Designing a minibinder against a Sulfobacillus dTTP/UTP pyrophosphatase

The binder covered a patch of the Sulfobacillus dTTP/UTP pyrophosphatase where a helix ran beside an exposed beta strand. Valines and a tryptophan formed a hydrophobic surface there, bordered by arginines. All structures and binding effects described here were computed, and none was measured.

Target sequence: MAKCIVLASGSPRRRELLGKMGLSFRVAPANIDESVRPNESPCELVRRLAVSKAVATGGHYSECLIIGSDTVVSYQGRIFGKPVSPDHAREMLSCLSGQRHQVFTAVALWDPGSGQGRVRVDCAEIEFVSFSKEEVEEYLCTDEPWDKAGAYAIQGYARRWAKHINGDVETIIGLPTRLVALLLSHWDKERQR

Starting binder, 63 residues: MTDKEKRFAEGVSFLLYAEANGASPDDSFNSGELTEEELKAILEQAFKDDPDIEEEFKEFLKQ

In the starting model, the binder's first helix laid F14, L15 and A18 over target V51, with F14 also reaching target W110. A short binder strand paired with the target's, making backbone hydrogen bonds from D27 to target V119 and from F29 to target G117. Binder E19, D26 and D27 formed salt bridges with target R37, R120 and R47, respectively. Each candidate was made from the best design so far, called the template, and compared with it.

1. F14W+S31Y+F60S scored far below the template. Binder F14 had nestled among target V51, V55 and W110, S31 had hydrogen-bonded to target G115, and F60 had rested on target G59. The candidate could not be placed reliably on the target. Crowding by the larger side chains or loss of the F60 ring may have contributed, but their effects could not be separated.

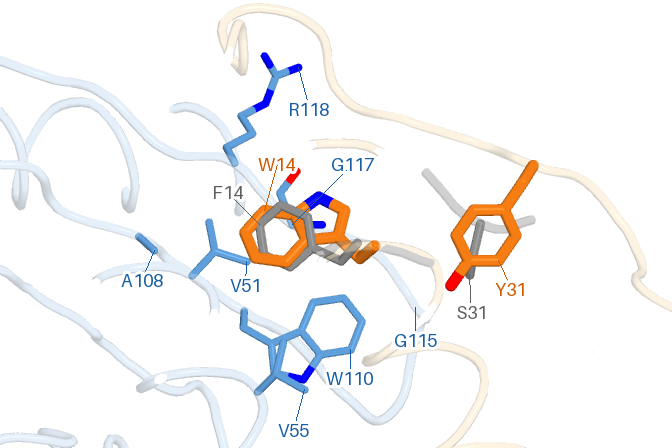
F14W and S31Y near target V51, W110 and G115, with old side chains in gray, new ones in orange and target residues in blue. These views use one predicted model apiece and draw its polar contacts as dashes; only those that persist from model to model count as bonds in the text.

2. Q63H left predicted binding essentially unchanged. The binder's terminal glutamine had hydrogen-bonded to target H60, whereas histidine found no lasting partner. Elsewhere, the backbone of binder P25 gained a hydrogen bond to target R120. Either the terminal bond mattered little or the new one offset its loss, and the template stayed as it was.

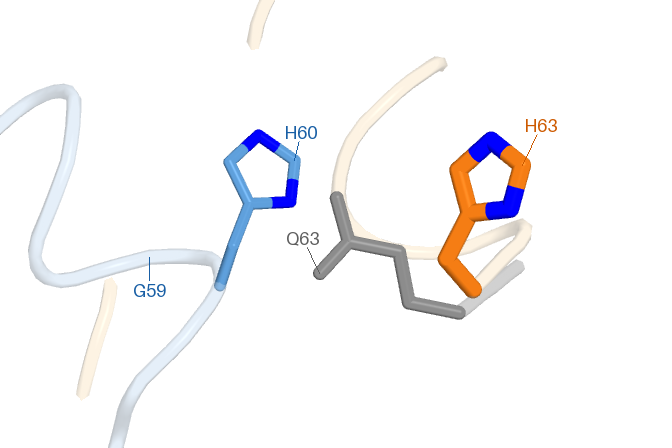
Q63H beside target G59 and H60.

3. E10V scored about level with the template. Glutamate in the binder's first helix had only grazed target W110, P112 and G115. Valine settled against W110 and G115, and the bond from binder P25 to target R120 appeared again. A nonpolar side chain is a reasonable neighbor for tryptophan, but the added contact brought no clear benefit and the mutation was not kept.

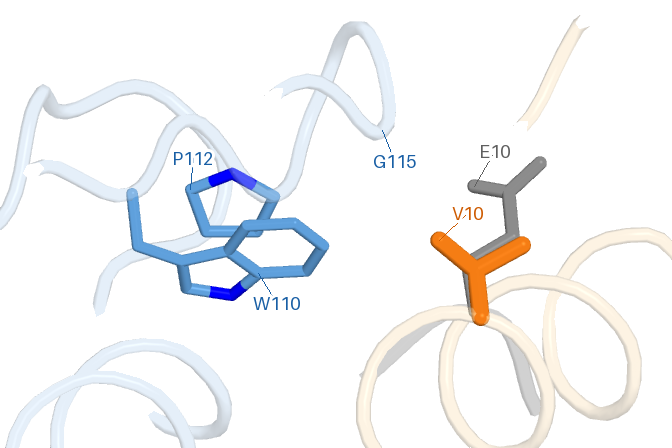
E10V with target W110, P112 and G115.

4. With A18R+A23G+D27P, predicted binding was much weaker. Binder A18 had lain against target V51, loop residue A23 had skimmed the target helix, and D27 had bonded to target R47 and V119. No dependable pose emerged. Proline lacks the amide hydrogen used in strand pairing, arginine would bring positive charge near target R47, and glycine can loosen a loop, so any of them could have contributed.

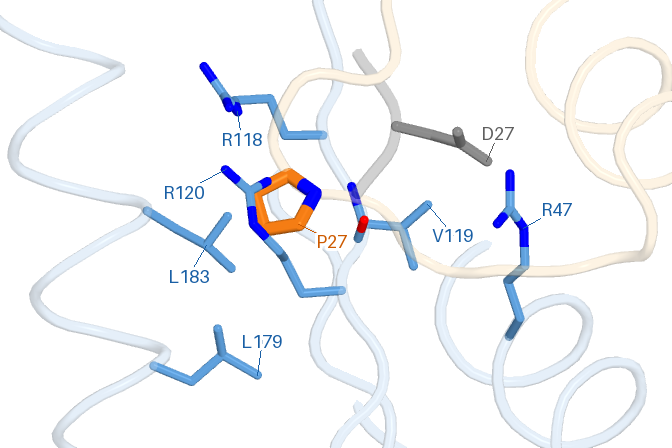
D27P, overlaid on the template's pose, near target R47, R118, V119 and R120.

5. F29E reduced predicted binding. The phenylalanine had projected from the binder strand onto target W110 while its backbone paired with target G117. With glutamate, the binder's placement became uncertain. A carboxylate is costly to remove from water, which probably made it a poor substitute for a ring on this nonpolar surface.

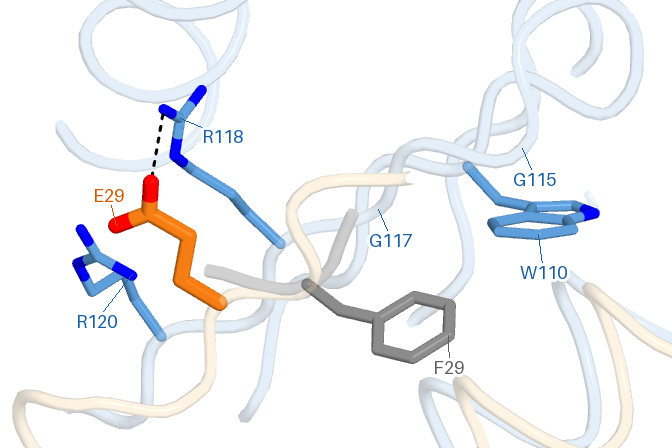
F29E near target W110, G117 and R118.

6. D27T was predicted to bind far more tightly, and this candidate became the template. In the binder strand, threonine replaced the salt bridge to target R47 with a hydrogen bond and kept the backbone pairing with target V119. Binder P25 gained a backbone bond to target V121, although F14 lost touch with target V55. Threonine's branched side chain favors an extended backbone, so better strand pairing plausibly outweighed the lost charge pair.

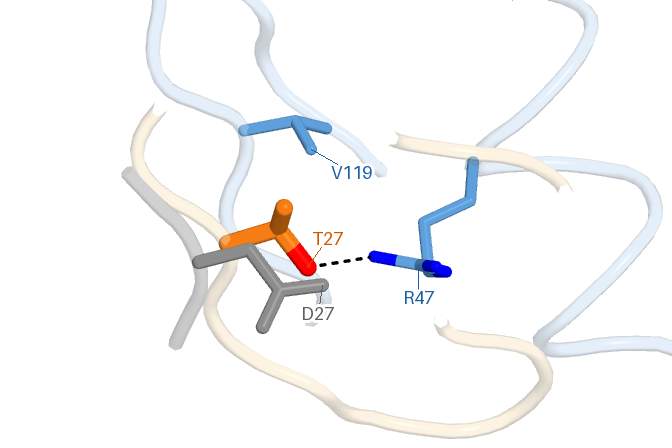
D27T with target R47 and V119.

7. E19K+N21H scored below the template. On the binder's first helix, E19 had formed a salt bridge with target R37 and leaned on target R48, whereas lysine put a positive charge close to R37. In the following loop, H21 kept the backbone bond that N21 made to target R47, but G22 lost its own. Charge repulsion was a likely cause, though neither mutation was tried alone.

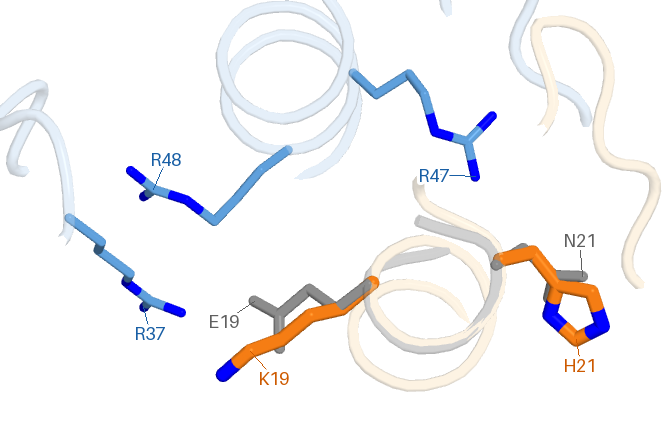
E19K and N21H among target R37, R47 and R48.

8. F29Y greatly reduced predicted binding. Like phenylalanine, tyrosine on the binder strand lay against target W110 and kept the backbone bond to target G117, so the contacts did not explain the drop. One possibility was that the added hydroxyl was shielded from water without finding a partner.

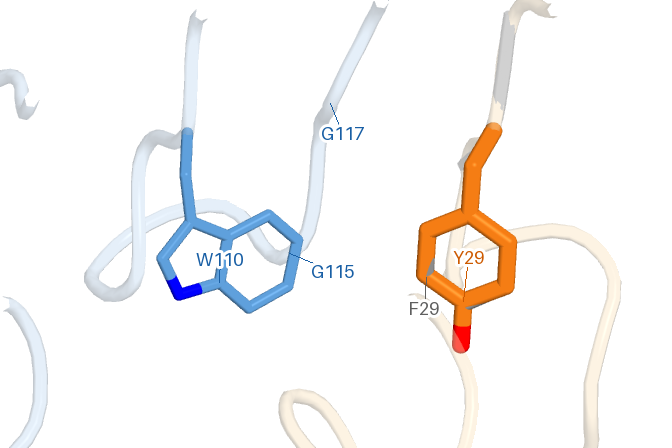
F29Y beside target W110, G115 and G117.

9. F14M+E19A+F29N was predicted to bind far more weakly. The mutations removed both binder phenylalanines that had met target W110, along with the carboxylate that had paired with target R37. The modelled complex was too uncertain to show new contacts. Loss of hydrophobic packing was a plausible explanation, but no single mutation could be blamed.

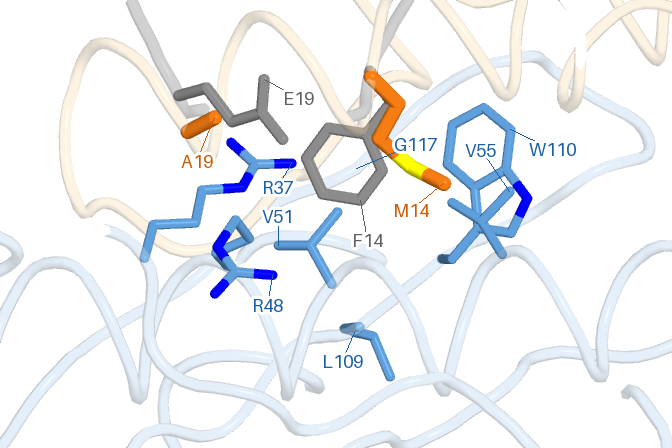
F14M and E19A, superimposed on the template's pose, with target R37, R48, V51 and W110.

10. S31A improved predicted binding and was carried forward. In the loop after the binder strand, alanine gave up serine's side-chain hydrogen bond to target G115 but preserved the backbone bond and the packing there. Binder E10 also drew away from target W110, and S28 from target R118. These losses did not account for the gain, though the serine hydroxyl may have cost more to strip of water than its bond repaid.

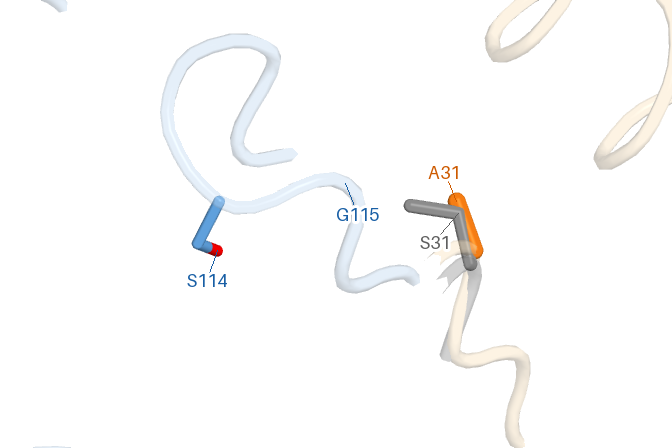
S31A next to target S114 and G115.

11. F14H scored far below the template. Phenylalanine on the binder's first helix had occupied the space bounded by target V51, W110, G117 and R118, and with histidine no convincing arrangement of the complex was found. Histidine is aromatic but smaller and much more polar, which suggested that a flat ring alone was not enough for this site.

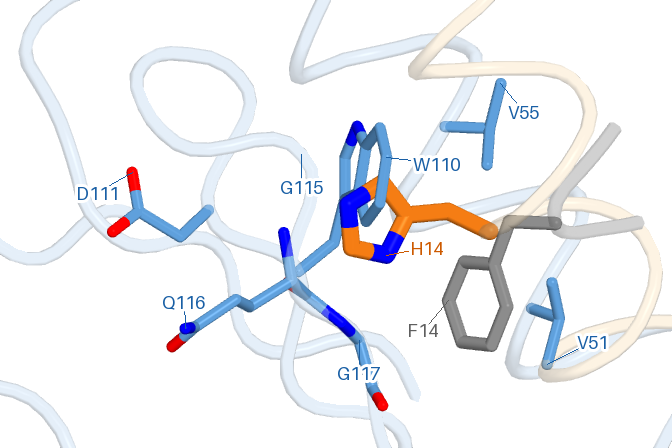
F14H, placed in the template's pose, near target V51, V55, W110 and G117.

12. With F14Y, predicted binding was weaker. The binder's tyrosine still touched target V51, W110 and G117, reached V55, and hydrogen-bonded to the backbone of target L109 and R118, although it no longer packed against R118. The new bonds might have looked helpful, but burying a hydroxyl or shifting the ring to fit it perhaps cost more than they returned.

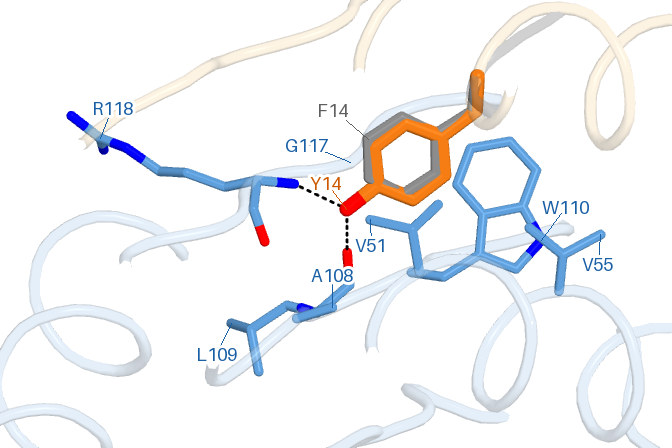
F14Y among target V51, V55, L109, W110 and R118.

13. E19I+P25D+D50E scored above the template and replaced it. Binder I19 gave up the salt bridge to target R37 but still lay along target R48, whose hydrocarbon stem can suit a nonpolar neighbor. In the binder's loops, D25 retained proline's backbone bond to target V121, and E50 brushed target R37 where D50 had made no lasting contact. Binder S28 regained its packing against target R118. Which mutation produced the gain remained unresolved.

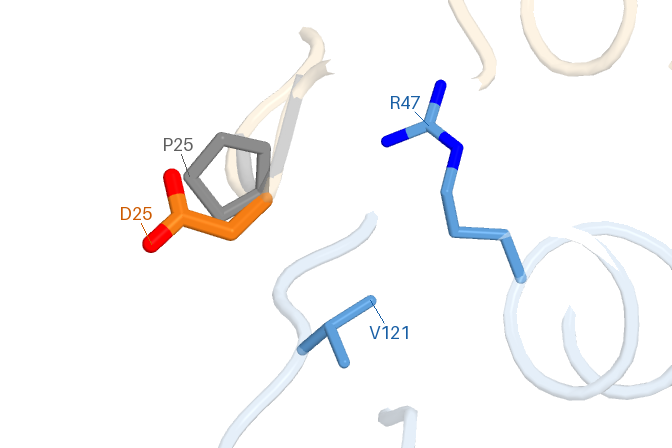
P25D with target R47 and V121.

14. R7Q+A18V gave stronger predicted binding, and both mutations entered the template. On the binder's first helix, V18 kept alanine's backbone bond to target R47 and extended its packing from target V51 to R47 and V119. Binder R7 had rested on target S62, whereas Q7 only skimmed that area, and S28 lost its hydrogen bond and packing with target R118. Valine may have filled a gap between the target's helix and strand, but its effect was not isolated from that of R7Q.

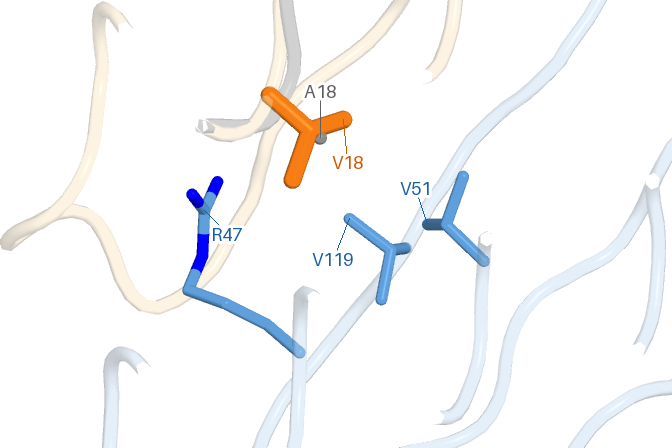
A18V amid target R47, V51 and V119.

15. After G11A+S28E, predicted binding was about the same. Alanine in the binder's first helix pressed against target V55 and W110, which glycine had hardly reached. On the binder strand, E28 turned serine's glancing contact into packing with target R118 and H186, plus a hydrogen bond to H186. Binder F14 regained target V55, while Q63 lost its bond to target H60. The added contacts gave no net advantage, and neither mutation was kept.

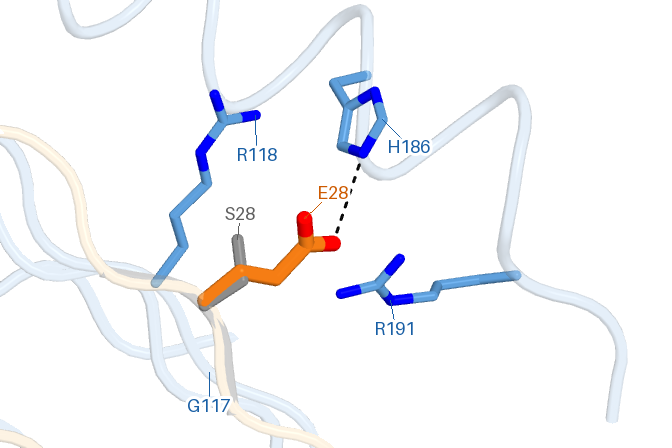
S28E near target G117, R118, H186 and R191.

16. G11Q+I19L+T27D was predicted to bind much more weakly than the template. Binder Q11 lay more fully on target V55 and W110 than glycine had, L19 kept isoleucine's contact with target R48, and D27 restored the salt bridge to target R47. Binder F14 and S28 gained packing on target V55 and R118, respectively, while Q63 lost its bond to target H60. These contacts did not readily explain the drop. T27D was a natural suspect because it reversed the mutation of candidate 6, but the other mutations may have contributed.

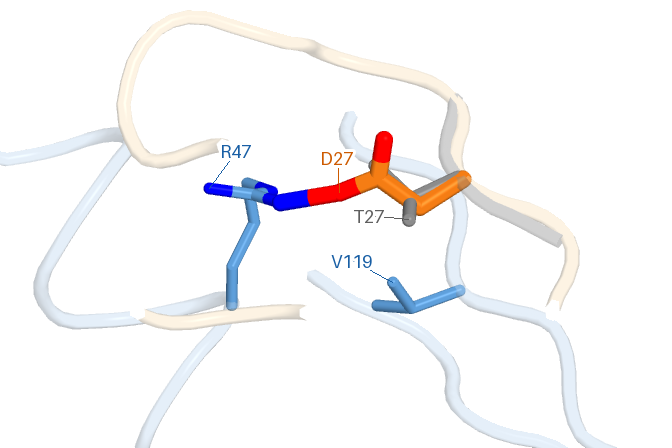
T27D beside target R47 and V119.

The best design overall was candidate 14, which carried R7Q+A18V+E19I+P25D+D27T+S31A+D50E. It scored far above the starting binder, and its interface was predicted with confidence.

Final sequence: MTDKEKQFAEGVSFLLYVIANGASDDTSFNAGELTEEELKAILEQAFKDEPDIEEEFKEFLKQ

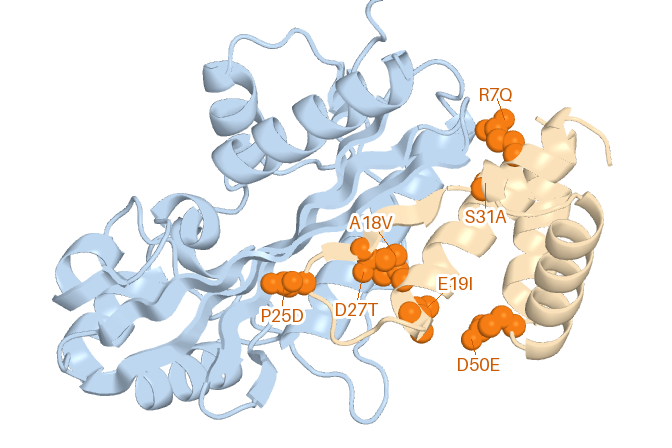
The whole final complex, with the target in pale blue, the binder in pale orange and side chains that differ from the start as orange spheres.

For this target, the predictions favored a binder that paired its backbone with the exposed strand and adjoining loop, joining binder positions 25, 27, 29 and 31 to target V121, V119, G117 and G115. Single mutations supported threonine over aspartate at binder position 27 and alanine over serine at 31. Binder D26, which was never varied, supplied an acidic partner for target R118 and R120, while backbone groups at binder positions 18, 21 and 24 held target R47.

Over target V51 and W110, the predictions favored nonpolar side chains, with phenylalanine preferred at binder positions 14 and 29 to every replacement tried. Binder L15, V18 and I19 completed the cover of the target helix, although the last two were supported only in combination with other mutations. The changes to avoid were polar or charged groups at binder positions 14 and 29, even a tyrosine hydroxyl, and, less certainly, proline within the strand or positive charge facing target R37 and R47. An extra salt bridge, hydrogen bond or peripheral contact was not by itself a sign of stronger predicted binding.